Substitutions in a minibinder against a Streptosporangiales cyclase/dehydrase

The starting design is a 65-residue, three-helix minibinder set against a cyclase/dehydrase from Streptosporangiales. All structures and changes in binding here are predictions, not measurements.

Starting design: SEEEIAELLDVMPRIADEYGTDHKAAYRAFKRYLEETYGGKLSEEEKRFIAMQFALYQLMLTMGP

Target: MADRTTSSITIGAGRSPIMTVIADFASYPEWAGQVKSARVLSADADGRPATVRFALDAGVISDEYTLAYTWHGEDSVDWNIAEAGKMVSGLTGSYRLADEGGGTEVTYELAVDLKVPMIGMIRRKAEKVIIDTALKGLKKRVEAS

In silico complex, binder last:
């Protein structure tokens, strides 16, 4: 319950441009940390990505999994595992966007479960790095437009 | 041990940042660190387990937003 990792950042843009960048999964290798590939497999009734296949390559180990995304207008998006990988068994997260004078506060939450044993403190450290990298990358990409 | 975990929490991000996306080089550097620092203190099984922790750390870092 208290094992979710979360952080926030303020981005100098409205909610719509931010959500547009978040939804553009095919471009993630350009800005989102070390993402190898992200491929949209289906879209929801509004035309937003509903399932996305991610490929991970960390050299000595690799994995693939599918995430299911649920979009709530321009207020938030959340996801969970739709098809587990060899190593990744659970991946739950969300972005929440709130207007904050002069910009938008974006809050990112993440929890990762693996099929193999991982020391909890090391896993939480990795989750924090993912979140910080994602938020900083998102801010940079949105504000550079 | 608790002290060893605290050291790993400091070292793993440092090595990962140093090598960026060259994950195999980072893995080799981490294994070298383990041998130099804990080679006489840890069994081969324990070193393999800790090396796997770094590989999993790296795998997680490739997870996008």
């Amino acid at each position: 319950m208290a094992d979710r990792t979360t952080s926030s950042i303020t981005i100098g843009a409205g909610r719509s441009p931010i959500m547009t960048v978040i939804a553009d999964f095919a471009s993630y290798p350009e800005w989102a940390g070390q993402v190898k590939s992200a491929r949209v497999l289906s879209a929801d009734a509004d035309g937003r990505p509903a399932t996305v296949r991610f490929a991970l390559d960390a050299g000595v180990i690799s994995d693939e999994y599918t995430l299911a995304y649920t979009w709530h207008g321009e207020d938030s998006v959340d996801w969970n595992i739709a098809e587990a990988g060899k190593m990744v068994s659970g991946l739950t997260g969300s972005y929440r966007l709130a207007d904050e004078g002069g910009g938008t506060e974006v809050t990112y939450e993440l929890a990762v479960d693996l099929k193999v044993p991982m020391i909890g403190m090391i896993r939480r450290k990795a989750e924090k790095v993912i979140i910080d990298t994602a938020l900083k990358g998102l801010k940079k990409r949105v504000e550079a437009s | 041990s608790e002290e060893e975990i605290a050291e790993l929490l400091d070292v793993m991000p440092r090595i990962a940042d140093e090598y960026g996306t060259d994950h195999k080089a980072a893995y080799r550097a981490f294994k070298r660190y383990l041998e130099e620092t804990y080679g006489g203190k840890l069994s081969e099984e324990e070193k393999r387990f800790i090396a796997m922790q770094f590989a999993l750390y790296q795998l997680m870092l490739t997870m996008g937003p």

The binder's third helix and tail lay Leu56, Leu59, Met60 and Met63 against a largely hydrophobic surface, while its Gln53 hydrogen-bonds to the backbone of target Pro117 and Ile119. Helix 1 rests on target Met121, Ile122 and Lys125, and helix 2 meets target Gln34 and the stretch from Asp57 to Val60. Each mutant is compared with the parent sequence, the best design so far.

1. Does Y27F with M63I strengthen or weaken the complex? Prediction: It does neither, so the parent sequence stays. Phe27 still meets target Val60, suggesting the hydroxyl is dispensable. Ile63 keeps target Val112 and trades Leu56, Val88 and Ile130 for Leu91, remaining in hydrophobic company.

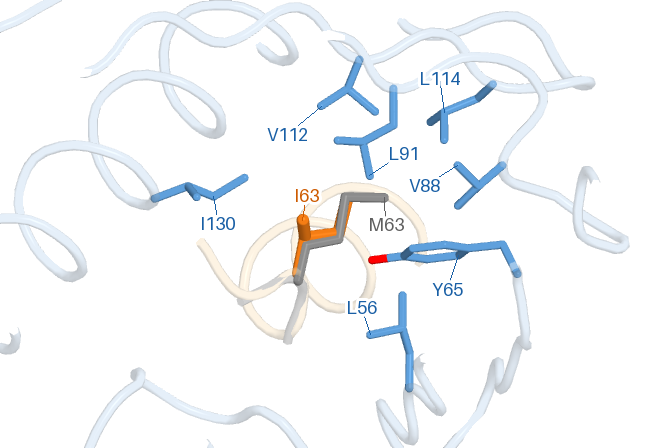
M63I, with the old side chain gray, the new one orange, and target residues including Leu91 and Val112 blue. Here and below, any dashes link polar atoms that lie close in one sampled model; the text follows the consensus of the predictions, so the two can differ.

2. Is the Q53M, L59V mutant better, worse or the same for binding? Prediction: Worse. Met53 still touches target Met118 and Ile119 but cannot make glutamine's hydrogen bonds to the backbone. The shorter Val59 loses target Ser62, Asp63 and Met87. Either loss could be responsible.

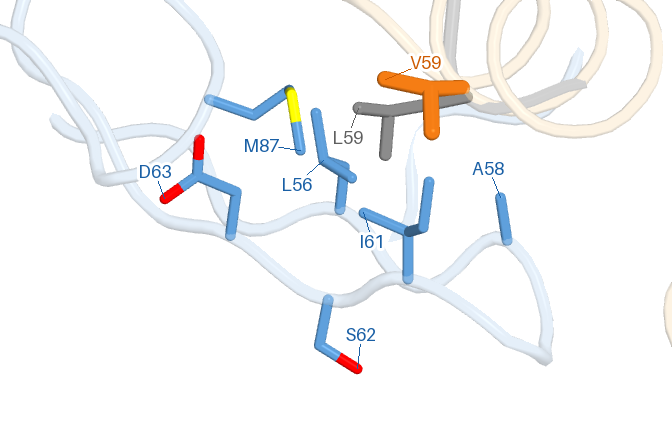
L59V beside target Leu56, Ala58 and Ile61.

3. Is I5V with T62G an improvement or a regression? Prediction: Neither; it performs on par. Val5 keeps target Met121. Gly62 only grazes the patch where threonine met target Gln34, Leu56 and Ala58, so that packing seems to contribute little.

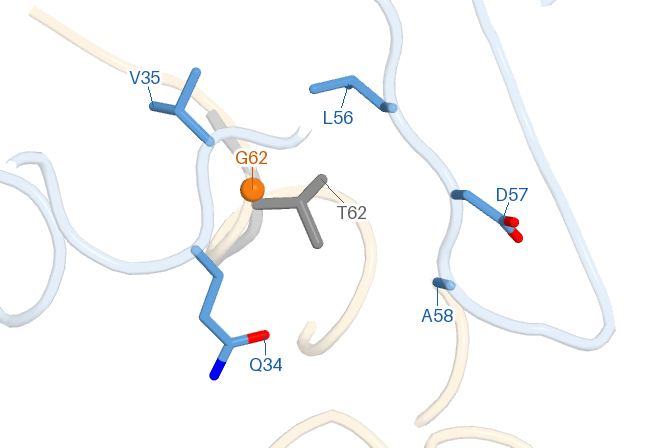
T62G near target Gln34, Val35 and Leu56.

4. How does F49V with M60K rate for binding? Prediction: Very harmful, most likely. Phe49 normally touches target Ile119, and Met60 lies among target Val112, Met118 and Ile130. Burying lysine's charge there could be costly, but the mutant cannot be placed reliably enough to tell.

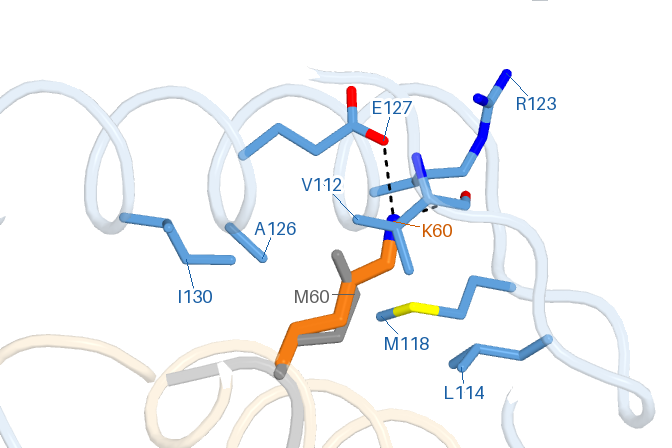
M60K with target Val112, Met118 and Ile130.

5. Suppose M12Q and L56M are introduced: what happens to binding? Prediction: It probably weakens. Gln12 keeps target Ile122, while Met56 exchanges target Val116 for Met87 and Leu114. A polar amide against isoleucine, or methionine's extra flexibility, may be the cost.

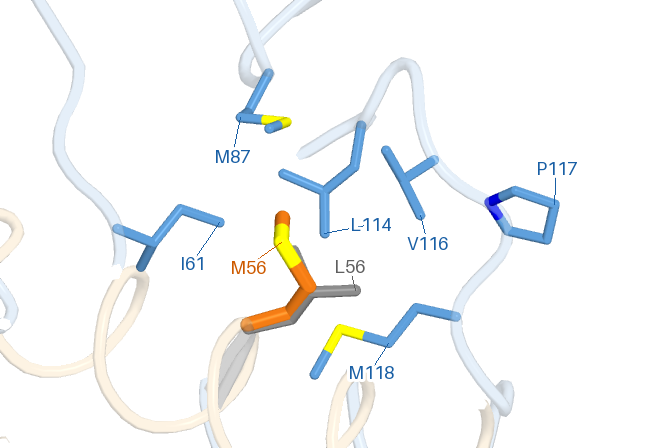
L56M among target Met87, Leu114 and Met118.

6. Does F49L with M60W strengthen or weaken the complex? Prediction: It weakens it. Leu49 lets go of target Ile119. Trp60 adds target Leu114 and Glu127, but binder Tyr57 loses target Ile122 and Lys125, so the bulky ring may disturb its neighbours.

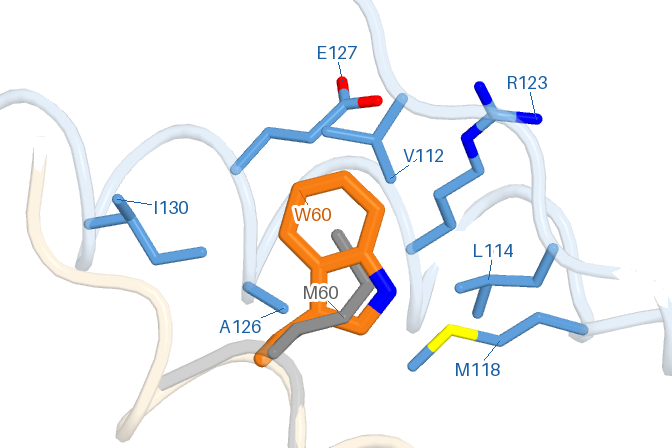
M60W among target Leu114, Met118 and Glu127.

7. Is the Q53R, Q58R mutant better, worse or the same? Prediction: Worse. Arg53 keeps the hydrogen bond to target Pro117 but loses the one to Ile119, and helix 1 sheds contacts. Position 58 only brushes target Ala58 either way, making position 53 the likelier cause.

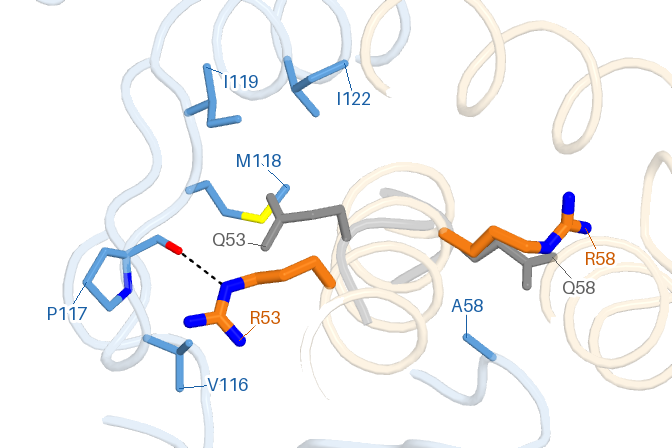
Q53R and Q58R with target Ala58, Pro117 and Ile119.

8. Is L56F with M60A an improvement or a regression? Prediction: A regression. Phe56 gains target Ile61, Met87 and Leu114, but Ala60 scarcely reaches target Ala126 and Ile130. The added ring apparently does not make up for the space methionine vacates.

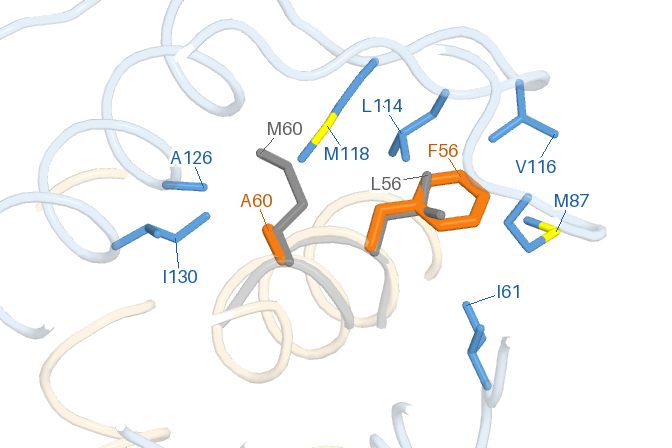
L56F and M60A with target Met87, Met118 and Ala126.

9. How does H23Y with T62A rate? Prediction: Neutral, most likely. Tyr23 rests on target Asp57 and Ala58 without histidine's hydrogen bonds to target Gln34 and Asp57, and Ala62 makes only glancing contact. Those bonds appear replaceable.

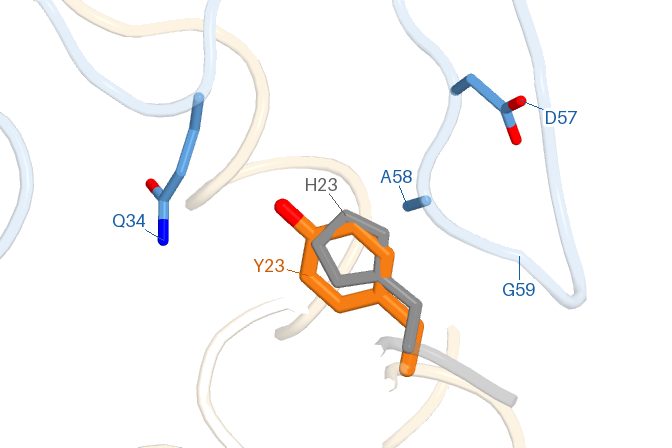
H23Y beside target Gln34, Asp57 and Ala58.

10. Suppose P13E and K24E are introduced: what happens to binding? Prediction: It likely improves, and both enter the parent sequence. Glu13 adds a salt bridge to proline's contact with target Lys125, while position 24 stays against target Gly59. Removing a proline from a helix may help, as may the altered charge; the pair leaves this unresolved.

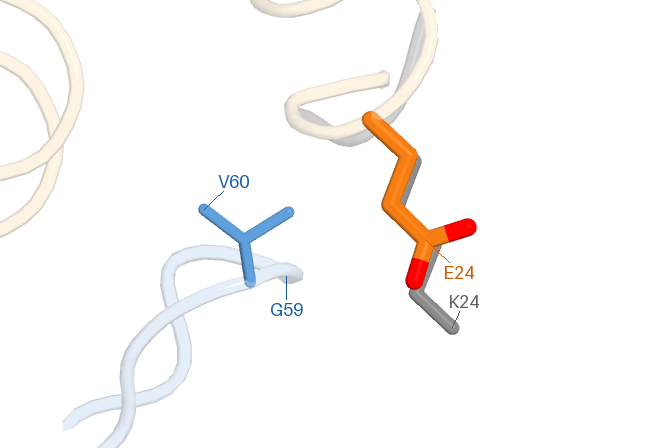
K24E beside target Gly59 and Val60.

11. Does H23Q with M63Y strengthen or weaken the complex? Prediction: It weakens it greatly. Gln23 loses histidine's hydrogen bonds, and helix 2 loses target Gly59 and Val60. Tyr63 hydrogen-bonds to target Asp63 but gives up Val112 and Ile130, suggesting the ring fits methionine's site poorly.

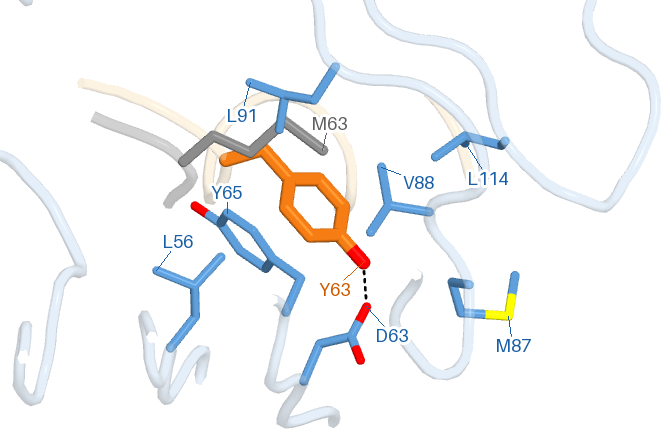
M63Y among target Asp63, Tyr65 and Val88.

12. Is the Q53V, A55V mutant better, worse or the same? Prediction: Far worse. No dependable bound structure emerges. Valine cannot reproduce the hydrogen bonds of binder Gln53, and it might crowd target Ile61, which binder Ala55 touches. Its branched shape also suits helices poorly.

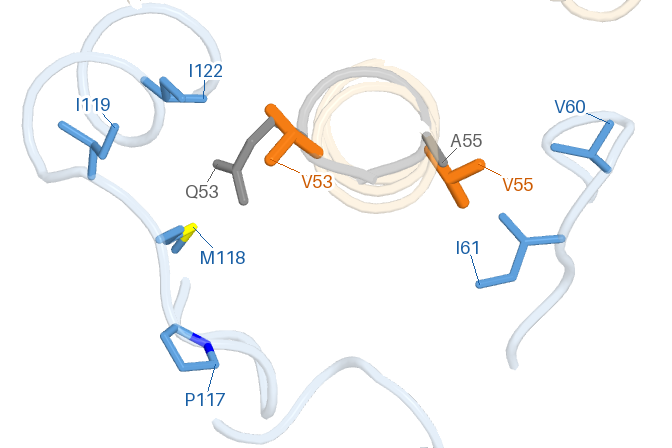
Q53V and A55V with target Ile61, Pro117 and Ile119.

13. Is A6F with M63F an improvement or a regression? Prediction: A regression. Phe6 settles on target Met121, which alanine hardly reaches, and Phe63 adds target Tyr65 and Leu91 to methionine's partners. These gains do not explain the result, though a rigid ring at 63 may strain the fit.

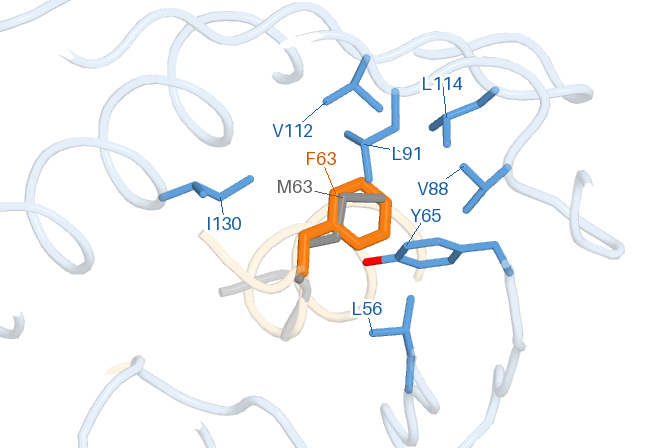
M63F among target Tyr65, Leu91 and Val112.

14. How does Y27Q with Y57E rate? Prediction: Very harmful, most likely. Gln27 trades contact with target Val60 for a hydrogen bond to the backbone of target Ala58. Glu57 keeps target Ile122 but loses Ala126. These nonpolar patches plausibly prefer rings to polar or charged groups.

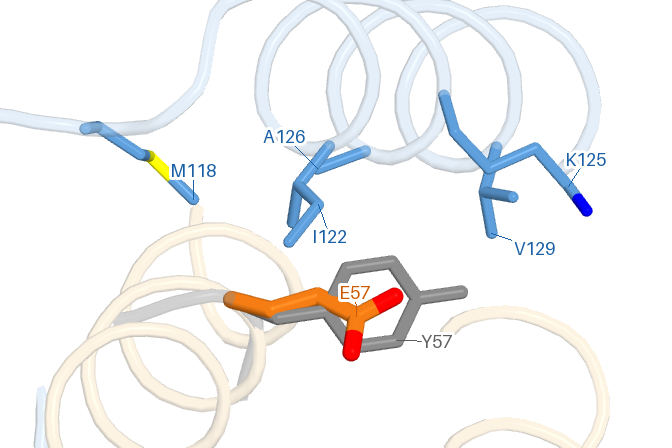
Y57E beside target Ile122, Lys125 and Ala126.

15. Suppose I5D and E13I are introduced: what happens to binding? Prediction: It likely improves greatly, and both are carried forward. Asp5 touches target Ile119 and Met121 just as isoleucine does. Ile13 stays on target Lys125 without the salt bridge, which thus seems dispensable. The contacts leave so large a gain unexplained.

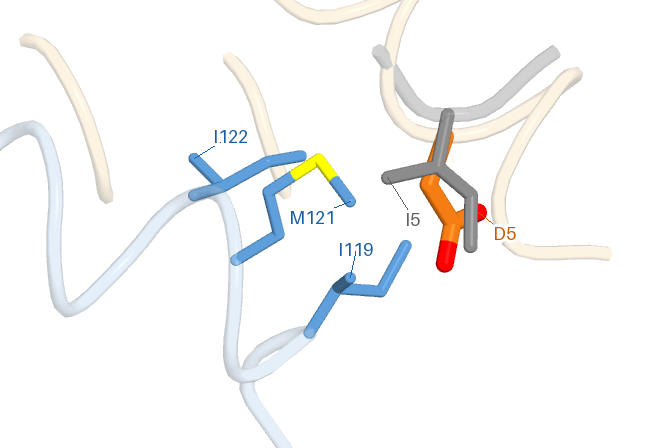
I5D beside target Ile119 and Met121.

16. Does Y57N with L59E strengthen or weaken the complex? Prediction: It weakens it severely, leaving the binder's placement uncertain. In the parent sequence, Tyr57 covers target Ile122 and Ala126, and Leu59 meets target Leu56, Ile61 and Met87. An amide and a charge probably suit these greasy surfaces badly.

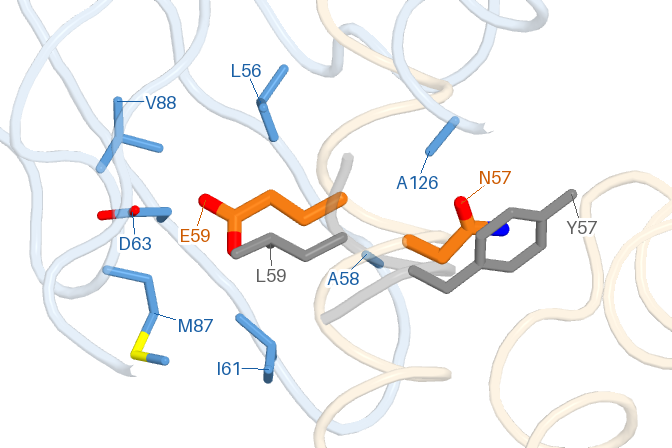
L59E and Y57N with target Ile61, Met87 and Ala126.

17. Is the Q53F, T62V mutant better, worse or the same? Prediction: Far worse, with no trustworthy complex to inspect. Binder position 62, beside target Gln34 and Ala58, tolerates smaller residues. Suspicion falls mainly on losing the Gln53 amide, though valine is not cleared.

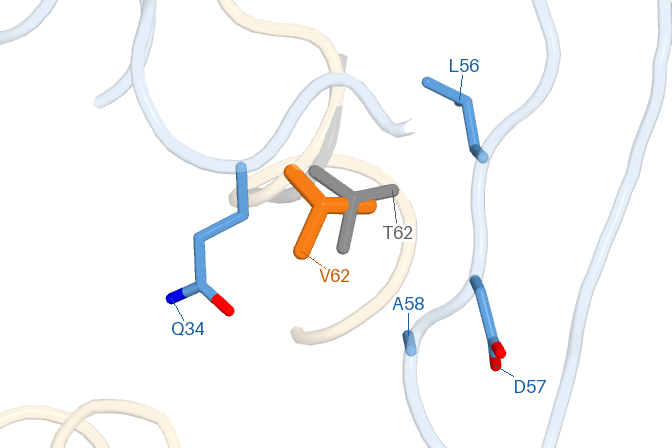
T62V with target Gln34, Leu56 and Ala58.

18. Is M12I with M60L an improvement or a regression? Prediction: An improvement, and both join the parent sequence. Ile12 keeps target Ile122, which binder Leu8 now also touches. Leu60 retains only target Met118 and Ala126. Hydrophobic side chains less flexible than methionine may cost less to fix in place, but neither substitution can be credited alone.

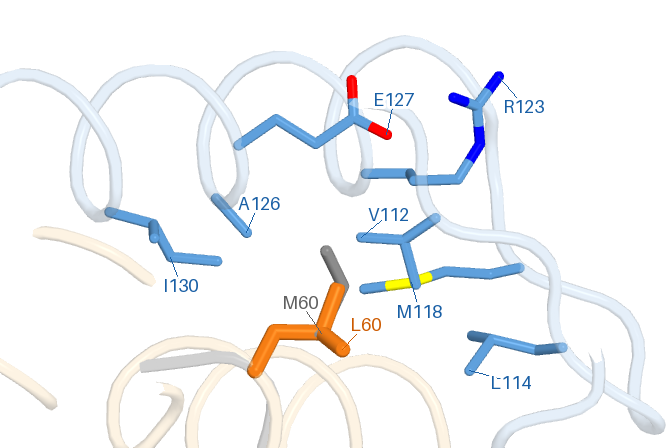
M60L beside target Met118 and Ala126.

19. How does A6I with Q53S rate? Prediction: Very harmful, most likely. Ile6 keeps target Met121. Ser53 still hydrogen-bonds to target Ile119 but loses Pro117 and Met118, so serine appears too short to span this loop.

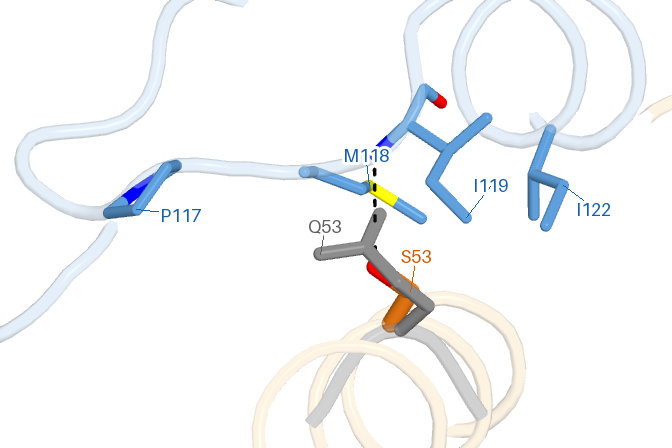
Q53S beside target Pro117, Met118 and Ile119.

The best design carries I5D, M12I, P13I, K24E and M60L. It is predicted to bind far better than the start, with a confidently modelled interface.

Final design: SEEEDAELLDVIIRIADEYGTDHEAAYRAFKRYLEETYGGKLSEEEKRFIAMQFALYQLLLTMGP

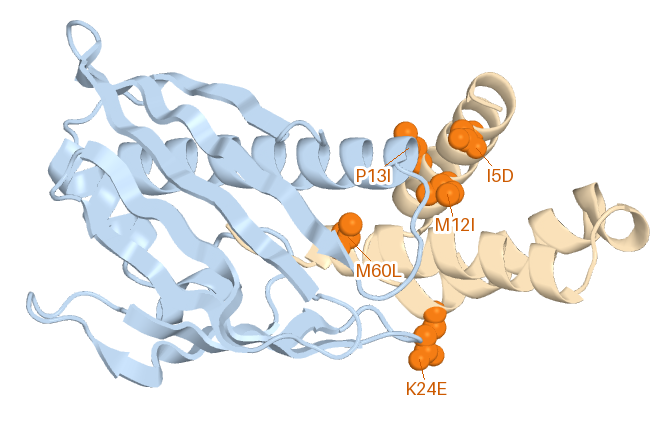
The final complex, with the target pale blue, the binder pale orange, and side chains that differ from the start as orange spheres.

What does this target want? Since substitutions come in pairs, each preference is an inference. The predictions favor glutamine at binder position 53, bridging the backbone of target Pro117 and Ile119; every mutant replacing it fares worse. Around it they favor a hydrophobic binder face: Phe49, Tyr57, leucines at 56, 59 and 60, and methionine or isoleucine at 63. On helix 1 they favor Asp5 along with isoleucines at 12 and 13, which face target Ile122 and Lys125. Glu24 accompanies a gain, and binder position 62 can be small.

The predictions disfavor charges at binder positions 57, 59 and 60, aromatic rings at 60 and 63, and alanine at 60. Side chains of suitable size and chemistry appear to matter more than extra contacts.